# Mutating a minibinder against a bacterial DinB-like domain-containing protein

Target sequence: MEPRAIIVELKRNRAVFKHLLEGIPLEIRKWKPNPEKWCLLEIVCHLLDEEVEDFRERVRHVLQTPDFPLKPFDQLAWPVERSYLSQDFDEILMKFLKERNASVIWLYSLNNPNWNSKVTHQGLGEVSAKSFLVNWLAHDYHHIRQINSLKYDYLRFKSGDDLTYAGNW

Starting binder sequence: MRRRRFRPRPASREARRRLTPAAAREIERHVRYMYAAGYIDDDDRERSFFVLPRPDGLFDVEAYHRRDDDGDDVLYGAVRVRRRR

Folding the sequences together gives this model.
């Protein structure tokens, strides 16, 4: 898949996340299927942090400074350290949508980038800028699925109905 | 509690030797995060996480459904265990 086609899909997914999350009733925003799963608020906070500090930064790093080691971060600590459950849902969603727009503008501004540029990643070995770009899109699809699964679980919870007439989820 | 079962289990003698309490805690932290983030499905009430050591000092993590006897998925992943400084 060509890098430009991936960037087009990242752009399209801004609208997908907007429509999936904008205007969601207050009661679902912090609802969890069980205590160890994220709610929608936590997912949106995660999307924002991963946009800025992970995928966009990783792509930038490999394209611009491939000879320097990747800077470590501990995303596993962020939900607690950054108080995800205390954030304002609408505010964080708007920030994520703004950052995605900035990411797409930046990606389109690149002049003949070397997508084959590589860095050493602890655990993954050599990883190219294209690989980070592809995984950025894959990350979108993962969380789109997660959002829909949570909405489906909430529908089952609120309705008290068996939803299998629509097929097994 | 089945979710307290995020603890890794060694799949080999080498894994058993290298799976220190600190390494186990770090692997559990990663697995719990993957579950929270939706990478590990939990409609199945039983799940085991087996680890195999890698030559580079990391662990590969395999997730199995305990009651699978019929074409269940085997999940694979690598979890980094950082050395303390």
């Amino acid at each position: 898949m060509e890098p430009r086609a991936i960037i087009v899909e990242l752009k399209r997914n801004r609208a997908v996340f907007k429509h999936l999350l904008e205007g969601i009733p207050l009661e679902i925003r912090k609802w969890k299927p069980n205590p160890e799963k994220w709610c929608l608020l936590e997912i949106v906070c995660h999307l924002l942090d991963e946009e800025v500090e992970d995928f966009r930064e990783r792509v930038r790093h490999v394209l611009q400074t491939p000879d320097f080691p990747l800077k470590p971060f501990d995303q596993l600590a962020w939900p607690v350290e950054r108080s995800y459950l205390s954030q304002d849902f609408d505010e964080i969603l708007m920030k994520f949508l703004k950052e995605r727009n900035a990411s797409v503008i930046w990606l389109y501004s690149l002049n003949n980038p070397n997508w084959n540029s590589k860095v050493t990643h602890q655990g993954l070995g050599e990883v190219s800028a294209k690989s980070f770009l592809v995984n950025w899109l894959a990350h979108d699809y993962h969380h789109i699925r997660q959002i829909n699964s949570l909405k489906y679980d909430y529908l089952r919870f609120k309705s008290g109905d068996d939803l299998t007439y629509a097929g097994n989820w | 509690m089945r979710r307290r079962r995020f603890r890794p289990r060694p799949a080999s003698r080498e894994a058993r030797r290298r799976l220190t309490p600190a390494a186990a805690r770090e692997i559990e932290r990663h697995v719990r995060y993957m579950y929270a983030a939706g990478y590990i499905d939990d409609d199945d009430r039983e799940r085991s996480f087996f680890v195999l050591p890698r030559p580079d000092g990391l662990f590969d993590v395999e997730a199995y459904h305990r009651r699978d006897d019929d074409g269940d998925d085997v999940l694979y992943g690598a979890v980094r265990v950082r050395r303390r400084r």

All structures and binding outcomes here come from a structure prediction model, and none has been measured in an assay.

## Round 1: H30->R/E46->R/V81->L

Once H30->R/E46->R/V81->L is in the binder, predicted affinity is about unchanged. Binder position 30, in helix 2, rests against target L76 whether it holds histidine or arginine. Positions 46, in a loop, and 81, in strand 4, make no lasting contact before or after. Binder Y33 gains a hydrogen bond to target Q75 without evident benefit, and the starting sequence remains the working design.

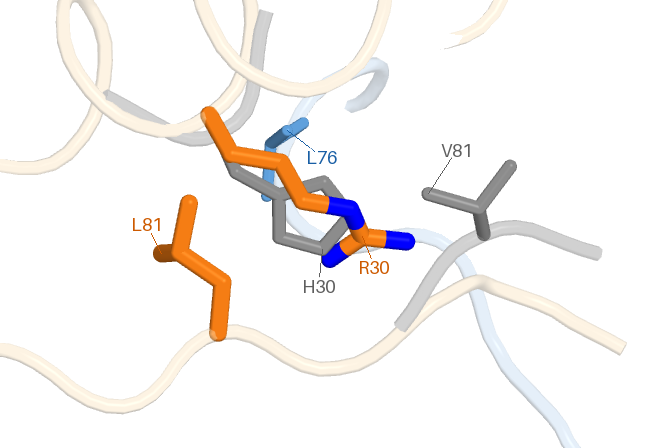
H30->R and V81->L with target L76, showing old side chains in gray, new ones in orange and the target in blue. These views use one predicted model apiece and draw its polar contacts as dashes; only those that persist from model to model count as bonds in the text.

## Round 2: Y33->M/D42->Y/R80->S

The predicted verdict on Y33->M/D42->Y/R80->S is reduced binding. Binder Y33, in helix 2, lies against target W38, Q75 and L76 and hydrogen bonds to H46. Methionine still reaches W38 and L76 but, with no ring or hydroxyl, loses Q75 and H46.

The other mutations remove glancing contacts, from binder loop residue D42 to target K37 and from strand 4 residue R80 to target G123 and L124. A new salt bridge between binder D41 and target K37 does not compensate. Losing Y33 is the likeliest cause, though it is not isolated.

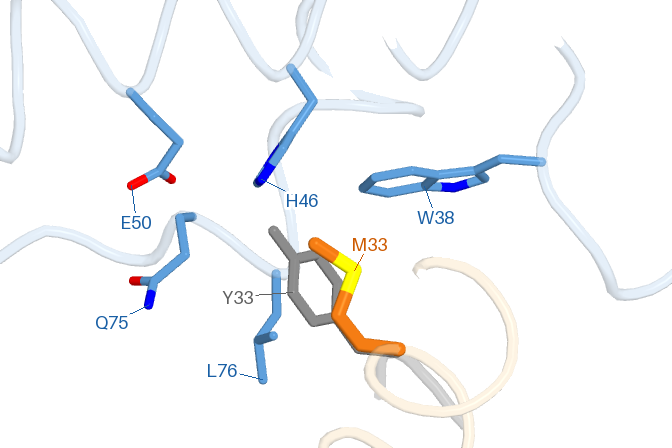
Y33->M with target W38, H46, E50, Q75 and L76.

## Round 3: H30->L

Judged against the working design, the computed effect of H30->L is roughly neutral. Leucine meets target L76 as histidine does. Pairing two leucines might seem attractive, but the added hydrophobicity brings no clear gain, so H30 stays.

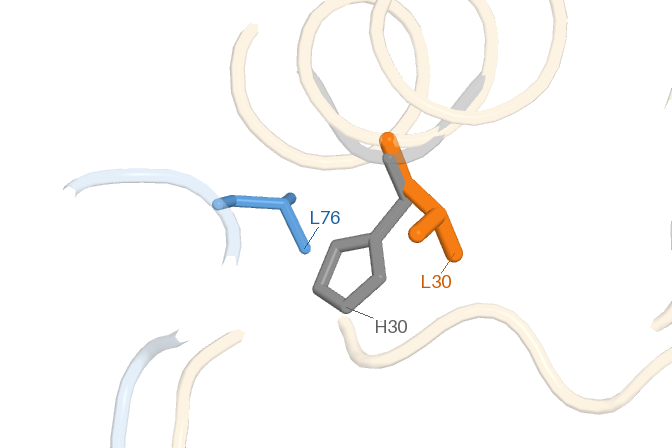
H30->L with target L76.

## Round 4: F6->L/Y39->H/D42->S

As a variant of the working design, F6->L/Y39->H/D42->S is predicted to be a weaker binder. In binder strand 1, leucine loses the contact F6 makes with target E36. In the loop after helix 2, histidine at 39 still meets target H142, while serine at 42 no longer grazes target K37. The smaller ring or the lost negative charge near a lysine could matter, but their effects cannot be separated.

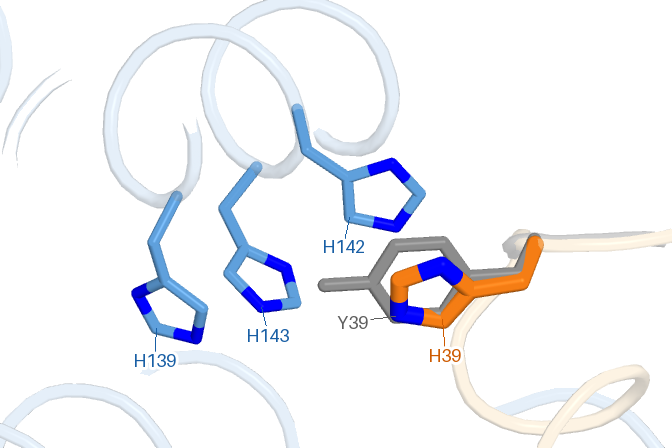
Y39->H with target H139, H142 and H143.

## Round 5: Y35->N/A37->H/G38->L

With Y35->N/A37->H/G38->L in place, affinity is expected to be far lower. The variant cannot be placed reliably on the target, so only the old contacts offer clues.

Binder Y35 hydrogen bonds to target N34 and lies along E36 and K37. Binder A37, ending helix 2, touches target W38 while its backbone hydrogen bonds to H142 and Q146, and G38 begins the following loop. Backbone bonds require a close approach, which probably leaves little room for larger side chains.

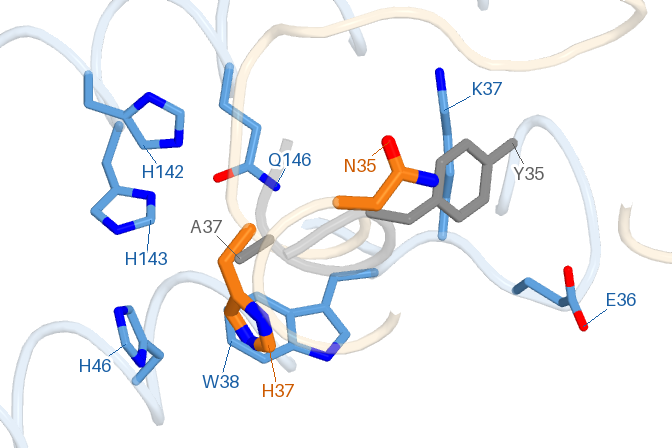
A37->H and Y35->N, overlaid on the earlier pose, with target residues including E36, W38, H142 and Q146.

## Round 6: Y33->I

For Y33->I, the modelled verdict is reduced binding. Isoleucine keeps the contact with target L76 but loses W38, Q75 and the hydrogen bond to H46. This single mutation shows that binder Y33 matters in its own right. As round 2 also suggests, the site seems to need the reach of a ring and its polar tip, beyond simple hydrophobicity.

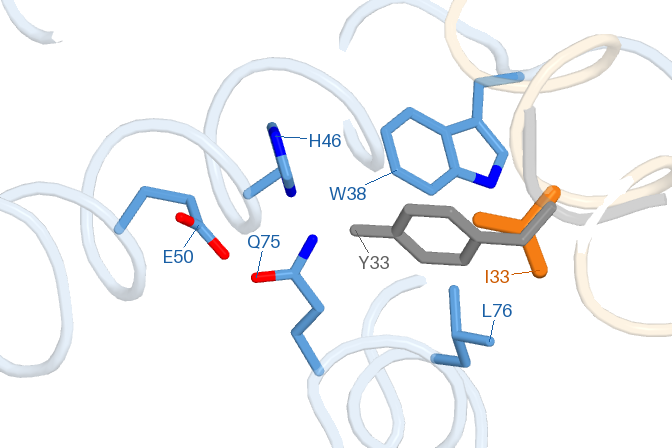
Y33->I with target W38, H46, E50, Q75 and L76.

## Round 7: A23->D

The predicted effect of A23->D on binding is essentially neutral. Binder position 23 belongs to helix 2, but neither alanine nor aspartate engages the target steadily. The new charge apparently has no partner there, and the mutation is not kept.

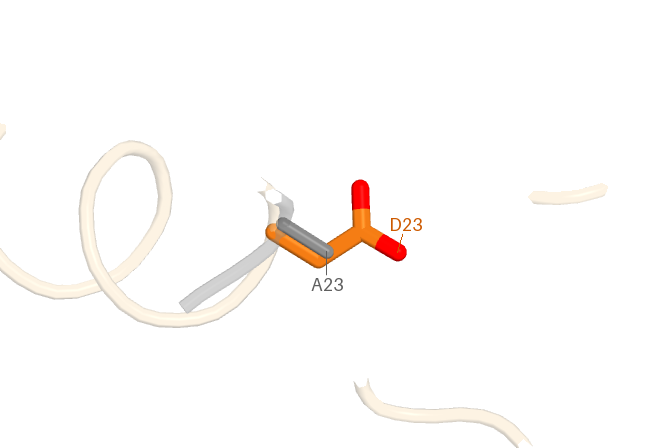
A23->D, with no target residue near enough to draw.

## Round 8: G38->Q

The G38->Q variant is computed to be a far weaker binder, and its position on the target is uncertain. Binder G38 only brushes target H142, R145 and Q146, yet replacing it alone is enough for a large loss. Glycine has no side chain and can adopt backbone angles that strain other residues, a useful property where a helix ends. Glutamine may crowd the target or distort this turn, as leucine may in round 5.

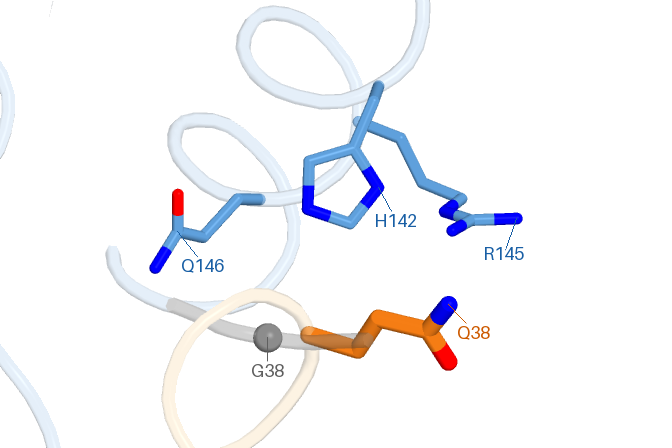
G38->Q, overlaid on the earlier pose, with target H142, R145 and Q146.

## Round 9: Y35->Q/A37->M/Y39->Q

Once the binder carries Y35->Q/A37->M/Y39->Q, predicted affinity is much lower. No dependable complex emerges, even with binder G38 intact. The mutations remove the rings that lie against target E36, K37 and H142, and put a long side chain where alanine fits beside target W38. Lost packing, crowding or both could be responsible.

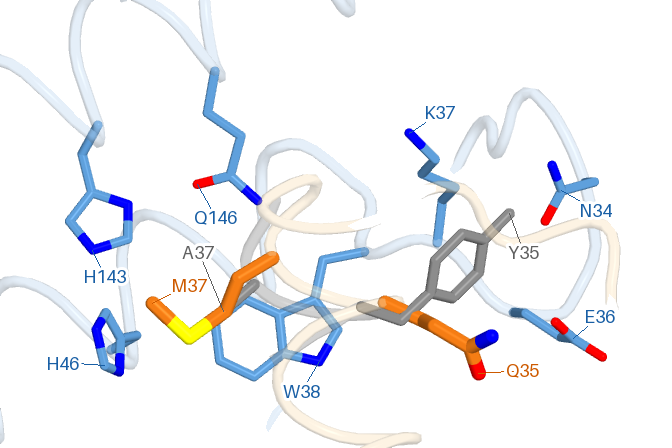
A37->M and Y35->Q with target residues including N34, K37, W38 and Q146.

## Round 10: A36->Y/L58->T/R82->S

The computed verdict on A36->Y/L58->T/R82->S is greatly reduced binding, again without a trustworthy placement. Binder A36, in helix 2, nestles against target W38, forms a backbone-to-backbone hydrogen bond with it, and also bonds through its backbone to target Q146. Binder L58, in strand 3, touches target G123, while R82, in strand 4, has no regular partner. Forcing tyrosine into alanine's space is the most plausible problem, although the other mutations may contribute.

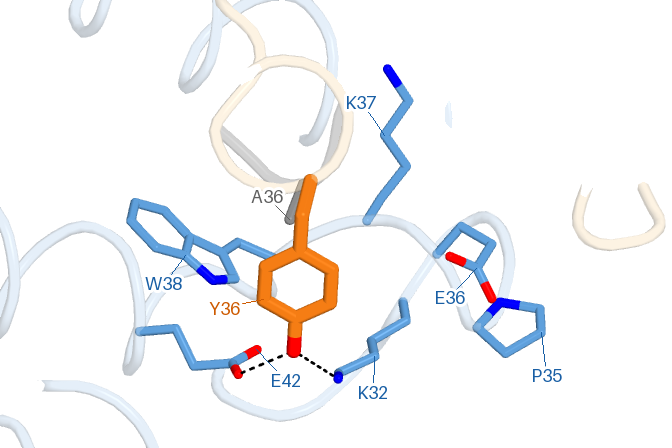
A36->Y with target residues including P35, E36, K37 and W38.

## Round 11: F6->R/D42->N/R80->P

Relative to the working design, the predicted effect of F6->R/D42->N/R80->P is a reduction in binding. Binder position 6 loses target E36 despite arginine's complementary charge, and position 42 loses its light touch on target K37. Proline at 80 meets target G123, but lacks a backbone NH and may disturb its strand.

Elsewhere, binder R45 gains a salt bridge with target E36, while binder Y33 loses its hydrogen bond to target H46. That bond also disappears in rounds 2 and 6, which supports its importance without proving it.

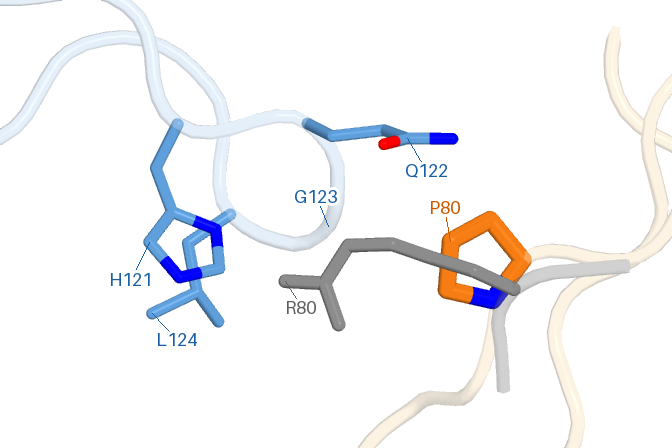
R80->P with target H121, Q122, G123 and L124.

## Round 12: P8->V/V51->L/D60->V

The P8->V/V51->L/D60->V variant is predicted to be a stronger binder, and becomes the working design. None of the replaced residues holds a steady target contact. Leucine at 51, in binder strand 2, now reaches target L124, the binder shifts, and its P53 settles against target G123.

A longer nonpolar side chain finding a nonpolar partner is a reasonable explanation. However, the valines at 8 and 60, in strands 1 and 3, could help without engaging the target, since valine suits a strand better than proline or aspartate does.

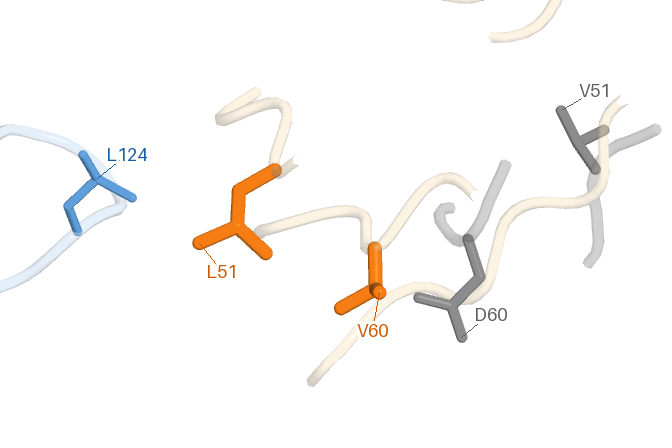
V51->L and D60->V with target L124, the old binder overlaid on the new pose.

## Round 13: E26->R/H30->Y/Y39->F

With E26->R/H30->Y/Y39->F added, expected affinity is lower than that of the new working design. Arginine at 26, in binder helix 2, gains a salt bridge with target D74. Tyrosine at 30 still meets target L76, and phenylalanine at 39 still meets target H142. These contacts do not explain the decline. The Y39 hydroxyl is also missing in round 4, but its removal is never tested alone.

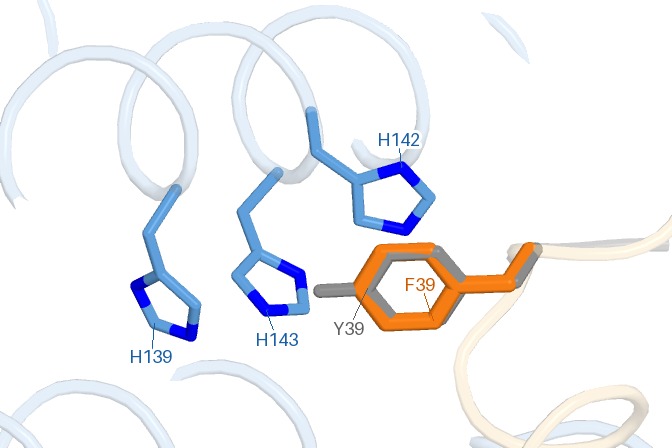
Y39->F with target H139, H142 and H143.

## Round 14: F6->W

The predicted verdict on F6->W is improved binding, and it joins the working design. Tryptophan makes no persistent target contact, giving up the one phenylalanine has with target E36. Instead, binder R4 engages E36 through packing, a salt bridge and a backbone hydrogen bond.

The benefit therefore looks indirect: the larger ring may reposition the binder's N-terminal segment. Leucine and arginine at position 6, tried alongside other mutations, also lose E36 but do not recruit R4.

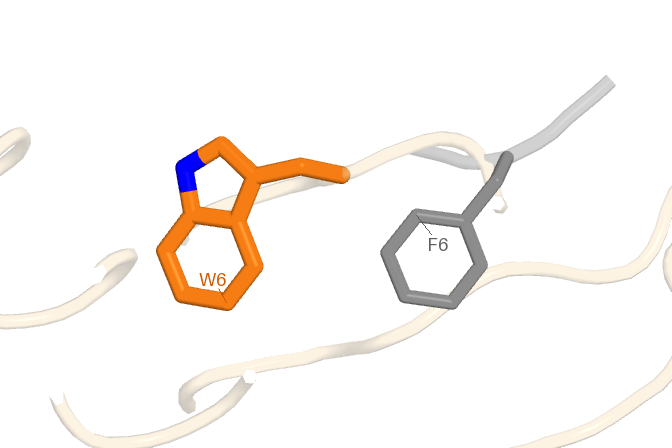
F6->W, the old binder overlaid on the new pose, with no target residue near enough to draw.

## Round 15: H30->R

Against the working design, the modelled effect of H30->R is about neutral, so it is not carried forward. Arginine preserves the contact with target L76. Together with rounds 1 and 3, this suggests that quite different side chains can supply the surface needed here.

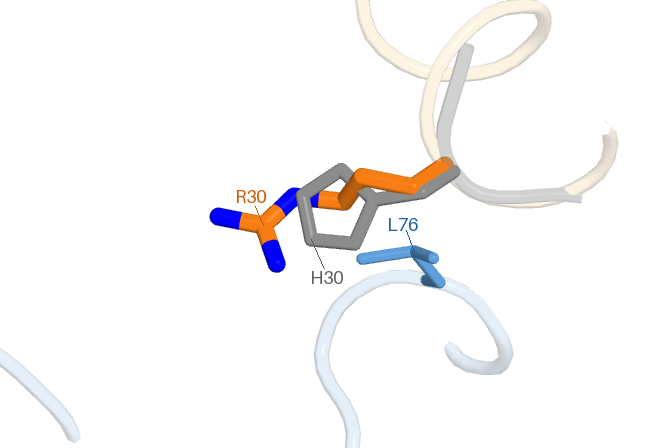
H30->R with target L76.

## The resulting design

The best design comes from round 14. It carries F6->W/P8->V/V51->L/D60->V and is predicted to bind far better than the starting sequence, with a confidently modelled interface.

Final binder sequence: MRRRRWRVRPASREARRRLTPAAAREIERHVRYMYAAGYIDDDDRERSFFLLPRPDGLFVVEAYHRRDDDGDDVLYGAVRVRRRR

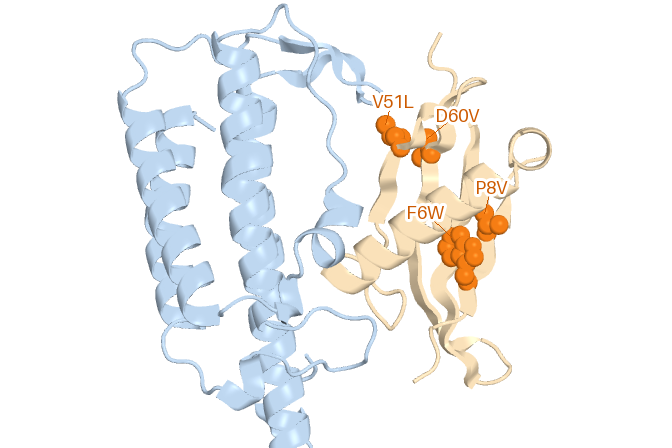
The final complex, with the target pale blue, the binder pale orange and the mutated side chains as orange spheres.

## What this target wants from a binder

The predictions favor an interface centered on the end of binder helix 2 and the adjoining loop. Tyrosine is preferred at 33, where it spans target W38, Q75 and L76 and bonds to H46. Alanines at 36 and 37 and glycine at 38 appear to let the backbone approach target W38, H142 and Q146. The flanking tyrosines at 35 and 39 seem worth keeping, though of these positions only 33 and 38 are tested singly.

Around this center, the final model pairs opposite charges: binder R4 and R32 with target E36, binder R29 with target D74, binder D42 with target K37, and binder E46 with target R145. An extra salt bridge, however, does not guarantee a gain. The predictions also favor tryptophan at 6, and leucine at 51 against target L124 together with valines at 8 and 60. Position 30 tolerates leucine or arginine, and 23 tolerates aspartate.

Above all, the predictions argue against adding bulk at binder positions 36 to 38 or trading Y33 for an aliphatic residue. They also suggest caution at D42, since every variant that replaces it fares worse, though always in combination with other mutations.